# Design review of an antibody Fv against a MoaD/ThiS family protein

The target is a MoaD/ThiS family protein from the Terrabacteria group. The site consists of an acidic loop, the strands beside it and a helical segment bearing an arginine and a tyrosine.

Target sequence: MAVTVYVASVIQRAVGDQKQLEAEGSTIAELIDDLESRYPGFRAQVSDESGALHRFVNVYLNDEDVRYLQGTGTALSEGDSVSFLPALAGGR

Starting Fv: VH: QVQLQESGPGLVKPSETLSLTCTVSGGSVSSSDYRWGWIRQPPGKGLEWIGSIRGSDYILYNPSLKSRVTISVDTSKNQFSLKMNSMTAADTAVYYCARIEGKPLPGGGIRISSVFDYWGQGTLVTVSS VL: QSALTQPPSVSGAPGQRVAISCTGSSANIGAGSSVHWYQQLPRTAPKLLIYGNSNRPSGVPDRFSGSQSGTSASLVITGLQPEDEADYFCQSFDPLEFALVFGTGTKVTVL

Backbone model:
């Protein structure tokens, strides 16, 4: 299913200088796979070598931090927005 | 049924800090199911979201206000609070606290989130010398 | 721009139909962010009227309905009643601004 993805300026170069794009996936993990397949190097911007999300990147399903949901296994629905934003001390 | 009540001073001097508290009854401020938010409305004008908190540590702020705002929870009193620094006349408004539905509701292919389902009655805060 | 745009006012006679538009952007409503509506009677707090584009909470009459299409949402009141005279606000999440945003508000006047 298609969802809209938003990326912070520090990640935008990895996706062709776009701040808003469409991607497909039924979970956050599948969405990251889709983005990596179309934009090689995207995964390295958001995940470490173990596959875990970087501590300096927050991933939001709409306005909810996926850490309070099911992490990268969080399910997506049509019309969802996924934001990849830099983490700051104390969260945001 | 949950109820929310704002309390705090109705008058704040320019450059001083506003401090408001919302007392929650009929529910728990620490519930993982909900977020708790602050909204304001200048007289005769529209609504502006200030920020929200889930538990004690998941806090979002309106980016336009973030530098001046702190939201916190006191679980022992079942309250959440707003502090806003450097008040000016433009901050004169009715301030509301509200509950935010904190997890997706079932919907036929559309996620339902971020809705303010219960509101306090509001408290007018005037910024004046 | 973070506000959703609504007409400042609409009016109708009792029994008529009025519609209130809520126009967002390709980043919020157009990307599928759900729209909620609040009724604010004079000198009272807002009350949830419609959530998730078209759902009515218990106690809201079925003459209130909501819909979404493209970058806009609409609140329709059929069979307009004098007690419907109020301000109406839409609200959504804007993922580009990363903020909850309200519409500019619409005053409904019953003639």
């Amino acid at each position: 299913m298609a969802v809209t993805v938003y990326v912070a300026s520090v990640i935008q170069r990895a996706v062709g200088d776009q701040k808003q794009l469409e991607a497909e996936g039924s979970t956050i993990a599948e969405l990251i796979d889709d983005l990596e397949s179309r934009y090689p190097g995207f995964r390295a911007q958001v995940s470490d070598e173990s596959g875990a999300l970087h501590r300096f990147v927050n991933v939001y399903l709409n306005d909810e931090d996926v850490r309070y949901l099911q992490g990268t296994g969080t399910a997506l629905s049509e019309g969802d927005s996924v934001s990849f934003l830099p983490a700051l001390a104390g969260g945001r | 049924q949950v109820q929310l009540q704002e309390s705090g001073p109705g008058l704040v001097k320019p450059s001083e800090t506003l401090s408001l508290t919302c007392t929650v009854s009929g529910g728990s401020v620490s519930s993982s199911d909900y977020r708790w938010g602050w909204i304001r409305q200048p007289p005769g004008k529209g609504l502006e979201w200030i920020g929200s908190i889930r538990g004690s540590d998941y806090i979002l702020y309106n980016p336009s206000l973030k530098s001046r705002v702190t939201i916190s929870v006191d679980t022992s009193k079942n309250q959440f609070s707003l502090k806003m620094n450097s008040m000016t006349a433009a901050d004169t408004a009715v301030y509301y606290c509200a509950r935010i539905e904190g997890k997706p509701l079932p919907g036929g292919g559309i996620r339902i989130s971020s809705v303010f389902d219960y509101w306090g009655q509001g408290t007018l805060v005037t910024v004046s010398s | 721009q973070s506000a959703l745009t609504q007409p400042p006012s609409v009016s109708g006679a009792p029994g008529q139909r009025v519609a209130i538009s809520c126009t967002g952007s390709s980043a919020n409503i157009g990307a599928g962010s759900s729209v909620h509506w609040y009724q604010q009677l004079p000198r009272t707090a807002p009350k949830l009227l419609i959530y998730g584009n078209s759902n009515r909470p218990s106690g809201v009459p079925d003459r209130f309905s909501g819909s979404q299409s493209g970058t806009s949402a609409s609140l329709v009141i059929t069979g307009l009643q004098p007690e419907d005279e109020a301000d109406y606000f839409c609200q959504s999440f804007d993922p580009l601004e990363f903020a909850l945003v309200f519409g500019t508000g619409t005053k409904v006047t019953v003639l």

Residues are numbered sequentially along each chain, with binder residues marked VH or VL and target residues left without a chain label. All structures are computed, and each outcome is a prediction model's rating of the variant's interface, with nothing measured.

## The acidic loop and the neighbouring strands

Trial 1 makes the mutation VH R54Y in the starting Fv, replacing a CDR-H2 arginine that forms a salt bridge with the target's E64. Predicted affinity decreases sharply. The variant cannot be placed reliably on the target, plausibly because a neutral tyrosine cannot balance the glutamate's charge.

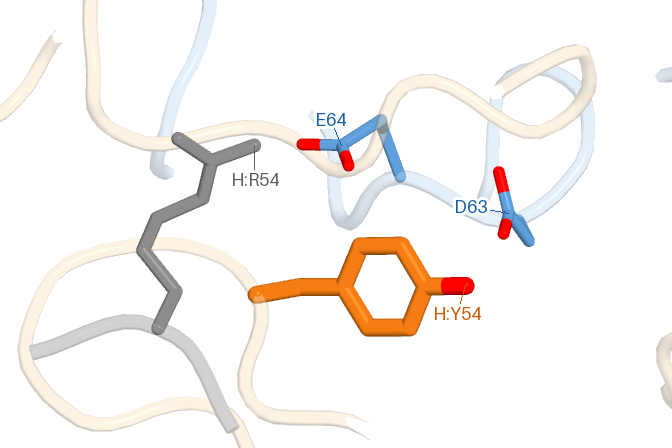
VH R54Y overlaid on the earlier pose, with the old side chain in gray, the new one in orange and target residues D63 and E64 in blue. Only one of the repeated predictions is pictured each time, with dashes for its possible hydrogen bonds; the description keeps to bonds found in a majority of the models.

In trial 2, VL L96F alters a CDR-L3 leucine that rests against Y6 and K19. The variant scores far below the working design, which is still the starting Fv. No dependable binding geometry emerges. Both residues are hydrophobic, so the bulk or rigidity of the ring is the likelier problem.

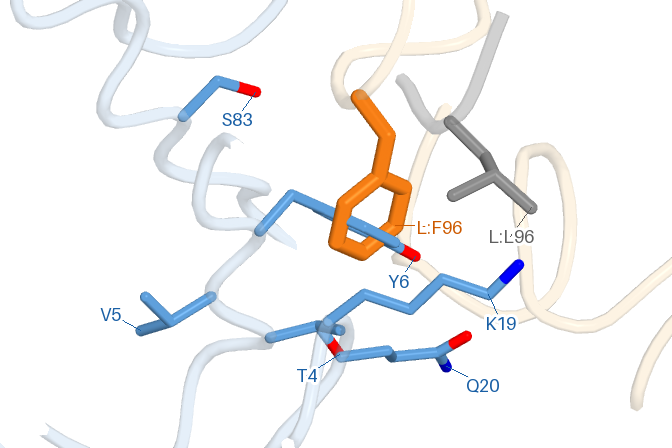
VL L96F superimposed on the earlier pose, among target residues including Y6, K19 and Q20.

Trial 3 combines VH I110P and VH S114D in CDR-H3, where the isoleucine grazes E78 and the serine hydrogen-bonds to D63. The modelled interface deteriorates severely, and its contacts become uncertain. Aspartate could repel D63 and proline could distort the loop, but their effects cannot be separated.

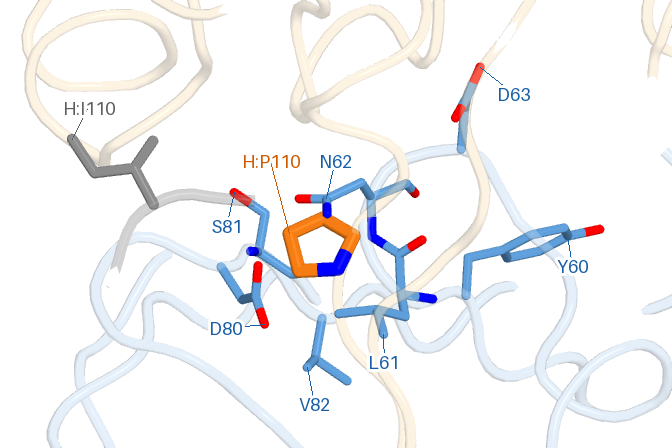
VH I110P laid onto the earlier pose, with target residues including L61, D63 and D80.

Trial 4 pairs VH R35K with VL L100Y. The CDR-H1 arginine forms salt bridges with D63 and E64, while the CDR-L3 leucine only just reaches D63. Predicted affinity increases greatly, and both mutations enter the working design.

The lysine keeps the salt bridges and adds a hydrogen bond to the D63 backbone, while the tyrosine lies against D63 and hydrogen-bonds to it. Elsewhere, VH S32 meets Y68 and VH R111 meets S77, but VL A27 loses its backbone hydrogen bond to Y6 and VL F98 leaves D63. A fuller set of polar partners around D63 may explain the gain, though neither mutation can be credited alone.

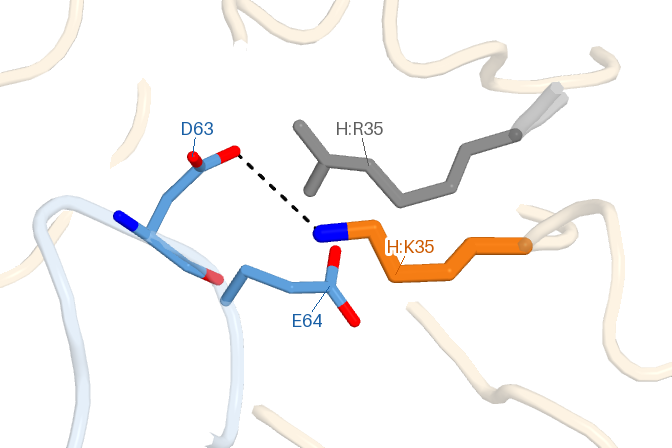
VH R35K beside the target's D63 and E64.

Trial 5 tests VH K35I, exchanging the lysine that engages D63 and E64 for a branched hydrocarbon. By the score, the result is far inferior to the working design. The model finds no convincing placement, as might be expected when acidic groups lose their counter-charge and face a nonpolar side chain.

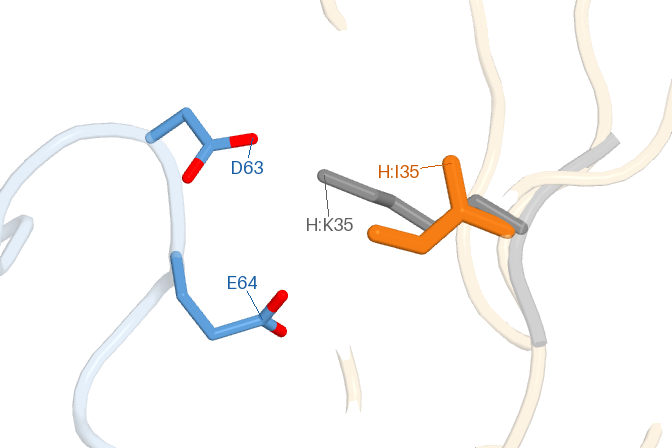
VH K35I overlaid on the earlier pose near target D63 and E64.

## CDR-L3 and the edges of the interface

Trial 6 introduces VL E97L at a CDR-L3 position with no persistent target contact. The modelled interface improves, and the mutation is carried forward. Leucine makes no lasting contact either, so contacts do not explain the gain. Removing a negative charge from an Fv that faces an acidic site is one possible cause.

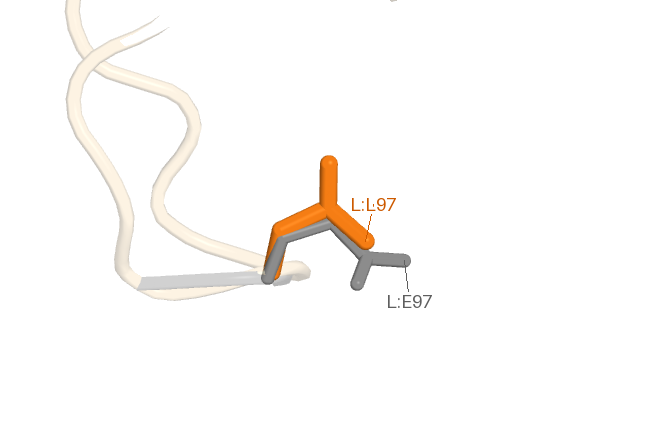
VL E97L, with no target residue near enough to draw.

Next door, trial 7 applies VL F98W to a phenylalanine seated on the strand residues Y60, S83 and L85. This variant scores far below the working design. Its predicted arrangement is unreliable, but a reasonable inference is that the patch accommodates a phenyl ring and lacks room for the larger indole.

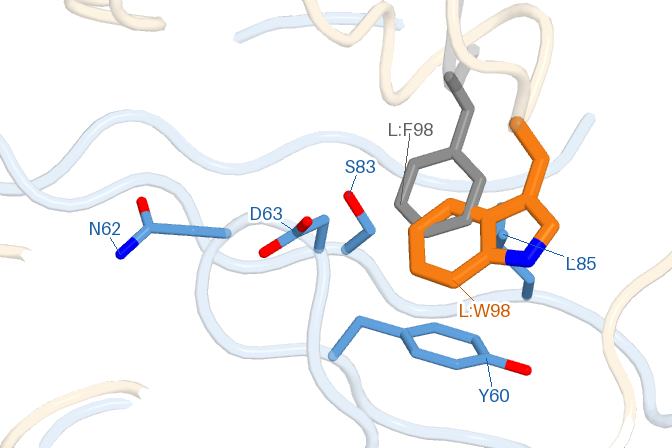
VL F98W with target Y60, N62, D63, S83 and L85.

Trial 8 makes VL L96M, where leucine currently leans on Y6. Predicted affinity is essentially unchanged, and the working design keeps leucine. Methionine only brushes Y6 and Q20. Set beside the phenylalanine of trial 2, this suggests that the position accepts a flexible aliphatic chain, even a loosely packed one, more readily than an aromatic ring.

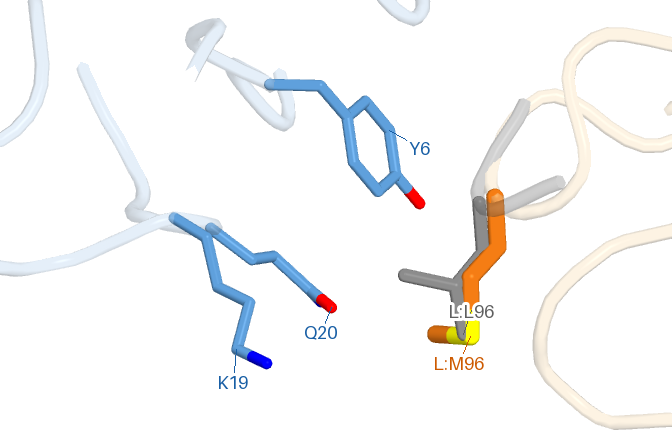
VL L96M near target Y6, K19 and Q20.

In trial 9, VH K103I replaces a CDR-H3 lysine that has no regular partner on the target. The modelled interface deteriorates, so lysine stays. Isoleucine also finds no partner, leaving no direct structural explanation. As in trial 6, the more positively charged design is preferred, which could reflect longer-range attraction to the acidic site.

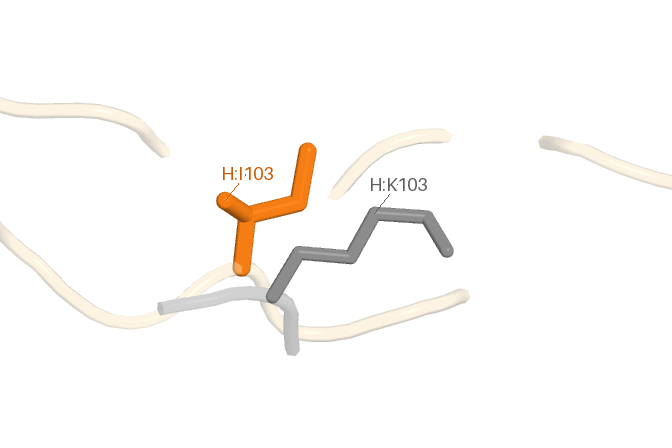
VH K103I, with no target residue within drawing distance.

## VH at the acidic loop, VL at the strands

Trial 10 tests VH R54S, removing an arginine that now both pairs with E64 and lies against Y68. A large decrease in predicted affinity follows, and no trustworthy complex is obtained. Serine is uncharged and probably too short to replace either interaction. Since the much larger tyrosine also fares badly, size alone seems insufficient here.

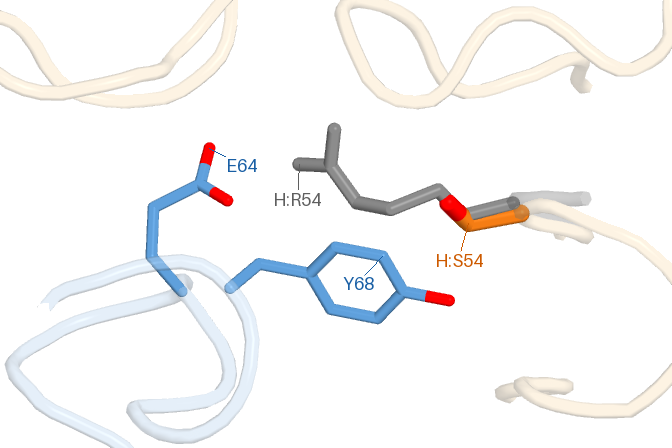
VH R54S superimposed on the earlier pose beside target E64 and Y68.

Trial 11 joins VH K35I to VL L96I, changing the lysine paired with D63 and E64 and the leucine touching Y6. The combination scores far below the working design and has no well-defined binding mode. VH K35I produces a similar loss alone in trial 5, so little can be concluded about isoleucine at VL 96.

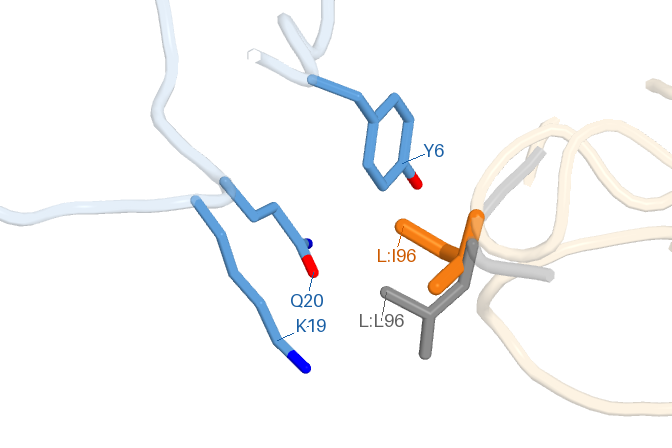
VL L96I laid onto the earlier pose near target Y6, K19 and Q20.

Trial 12 brings together VL A31H and VL P95L. The CDR-L1 alanine skims G79, and the CDR-L3 proline sits against Y6 and S81. The modelled interface deteriorates markedly.

Histidine makes glancing contact with Y6, while leucine covers Y6, N62 and S81. The Fv shifts on the target, separating VL F93 from N62 and VL F98 from S83 and breaking the hydrogen bond from VH S114 to E64. Added bulk at either position, or the loss of proline's backbone restraint, could cause this displacement.

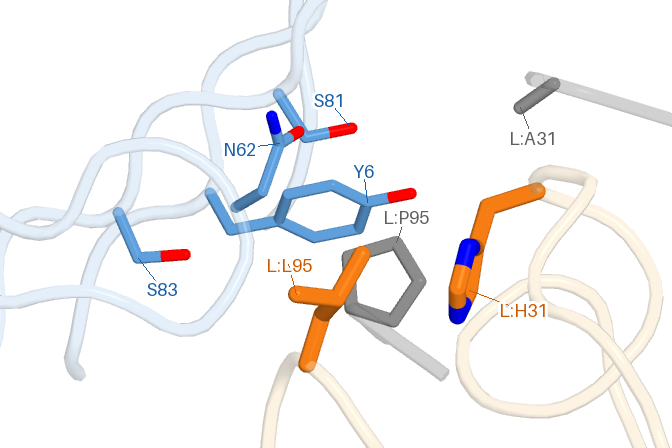
VL P95L and VL A31H with target Y6, N62, S81 and S83.

In trial 13, VH S114Y replaces the serine that hydrogen-bonds to D63 and E64. The variant is much inferior by the score. Tyrosine presses against both acidic residues and keeps a hydrogen bond to E64, but the bond to D63 is gone. Its ring may crowd the loop or shield the carboxylates from water without enough polar compensation.

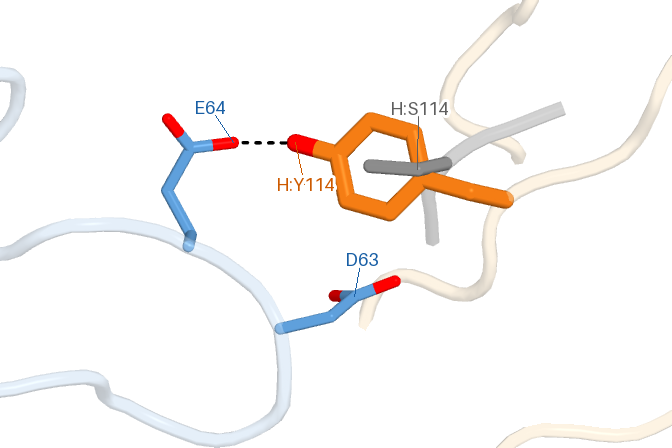
VH S114Y next to target D63 and E64.

Trial 14 makes VH K35N, putting a neutral amide in place of the lysine that bridges to D63 and E64. Predicted affinity decreases steeply, and the Fv's position becomes uncertain. Asparagine can donate hydrogen bonds but is shorter and uncharged. Together with the isoleucine result, this points to a need for the reach and positive charge that lysine and arginine share.

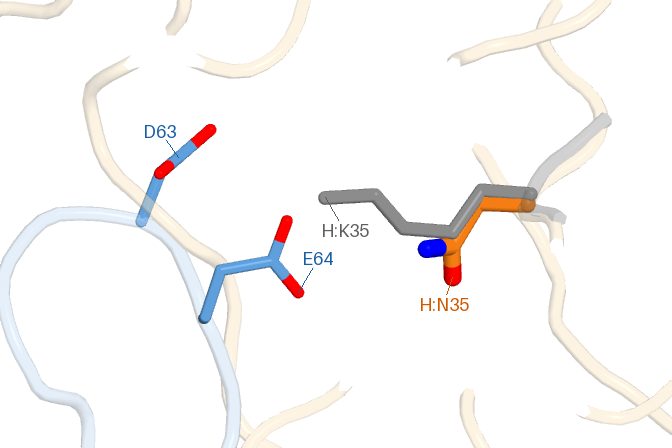
VH K35N overlaid on the earlier pose with target D63 and E64.

## The flanks of the site, around Y68 and D80

Trial 15 combines VH R54L and VH R111T. The first arginine contacts E64 and Y68, and the second, in CDR-H3, forms a salt bridge with D80. The variant scores far below the working design, with no credible docking to inspect. The loss matches the other replacements of VH R54, so it does not establish that VH R111 is needed.

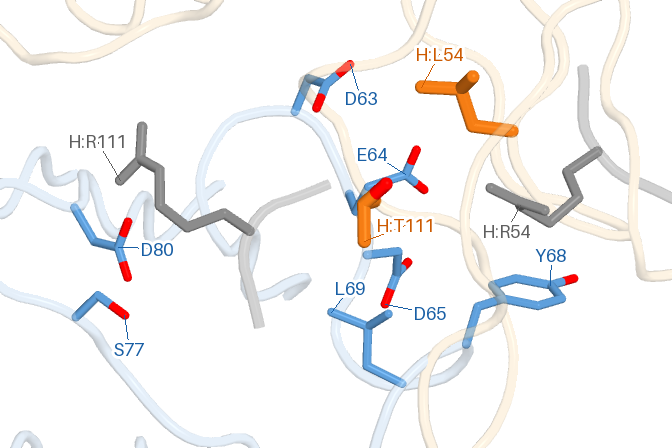
VH R111T and VH R54L superimposed on the earlier pose, with target residues including E64, Y68 and D80.

Trial 16 couples VH Y58W with the reversion VL Y100L. The CDR-H2 tyrosine rests on R67 and Y68, while the VL tyrosine contacts and hydrogen-bonds to D63. The modelled interface deteriorates, and both tyrosines are retained.

Tryptophan spreads across D65, R67 and Y68 and hydrogen-bonds to Y68, whereas leucine scarcely reaches D63. VH R111 gains contact with L61, and VH S32 loses contact with Y68. Weaker engagement of D63 may outweigh the broader aromatic contact, which would agree with trial 4, but tryptophan could itself be unfavourable.

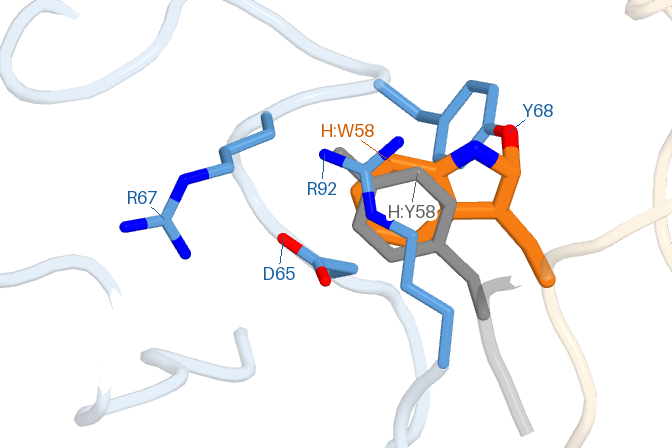
VH Y58W with target D65, R67, Y68 and R92.

Trial 17 makes VL A31G, trimming the alanine that lightly touches G79. Predicted affinity increases, and glycine joins the working design. The contact with G79 remains marginal and VH R111 loses its salt bridge to D80, so the contacts offer no clear reason for the gain. Glycine may let CDR-L1 adopt a less strained conformation.

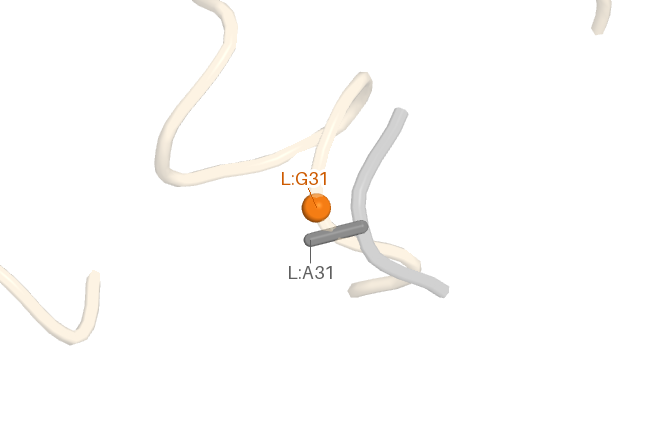
VL A31G, with no target residue close enough to appear.

## The interface as a whole

The best design overall carries VH R35K with VL A31G, VL E97L and VL L100Y. It scores far above the starting Fv, and its interface is predicted with confidence.

Final Fv: VH: QVQLQESGPGLVKPSETLSLTCTVSGGSVSSSDYKWGWIRQPPGKGLEWIGSIRGSDYILYNPSLKSRVTISVDTSKNQFSLKMNSMTAADTAVYYCARIEGKPLPGGGIRISSVFDYWGQGTLVTVSS VL: QSALTQPPSVSGAPGQRVAISCTGSSANIGGGSSVHWYQQLPRTAPKLLIYGNSNRPSGVPDRFSGSQSGTSASLVITGLQPEDEADYFCQSFDPLLFAYVFGTGTKVTVL

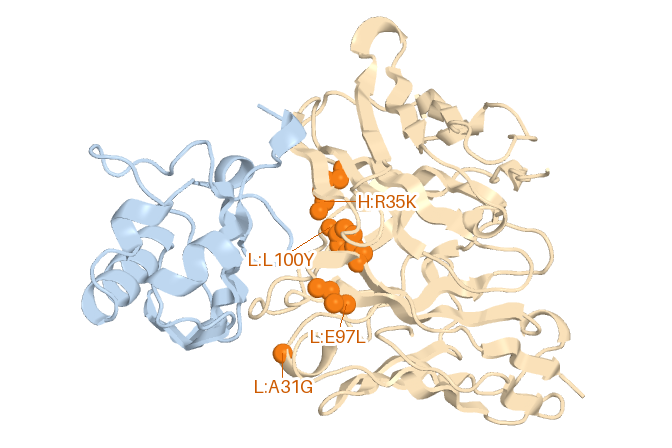
The final complex, with the target in pale blue, the Fv in pale orange and side chains that differ from the start as orange spheres.

The predictions favour a binder that surrounds the target's D63 and E64 with positive charge and hydrogen bonds. VH K35 pairs with both residues, and VH R54 pairs with E64 while resting on Y68. These positions appear to need long basic side chains, since every uncharged replacement tried scores far lower. A small hydroxyl side chain suits VH 114, and tyrosine at VL 100 supplies another partner for D63, although its contribution is never tested alone.

Around this polar centre, the predictions favour a close fit over added bulk. On the strands, that means phenylalanine at VL 98 against Y60, S83 and L85, and leucine or methionine at VL 96 near Y6. The best model also has VL P95 on Y6 and S81, VL F93 on N62 and D63, and VH S32 and VH Y58 on Y68, though none of these is varied in isolation. At the margins, glycine is preferred to alanine at VL 31, leucine to glutamate at VL 97, and lysine to isoleucine at VH 103.

The changes the predictions most clearly advise against are removing the positive charge at VH 35 or VH 54, placing an aromatic ring at VH 114 or VL 96, and enlarging the ring at VL 98.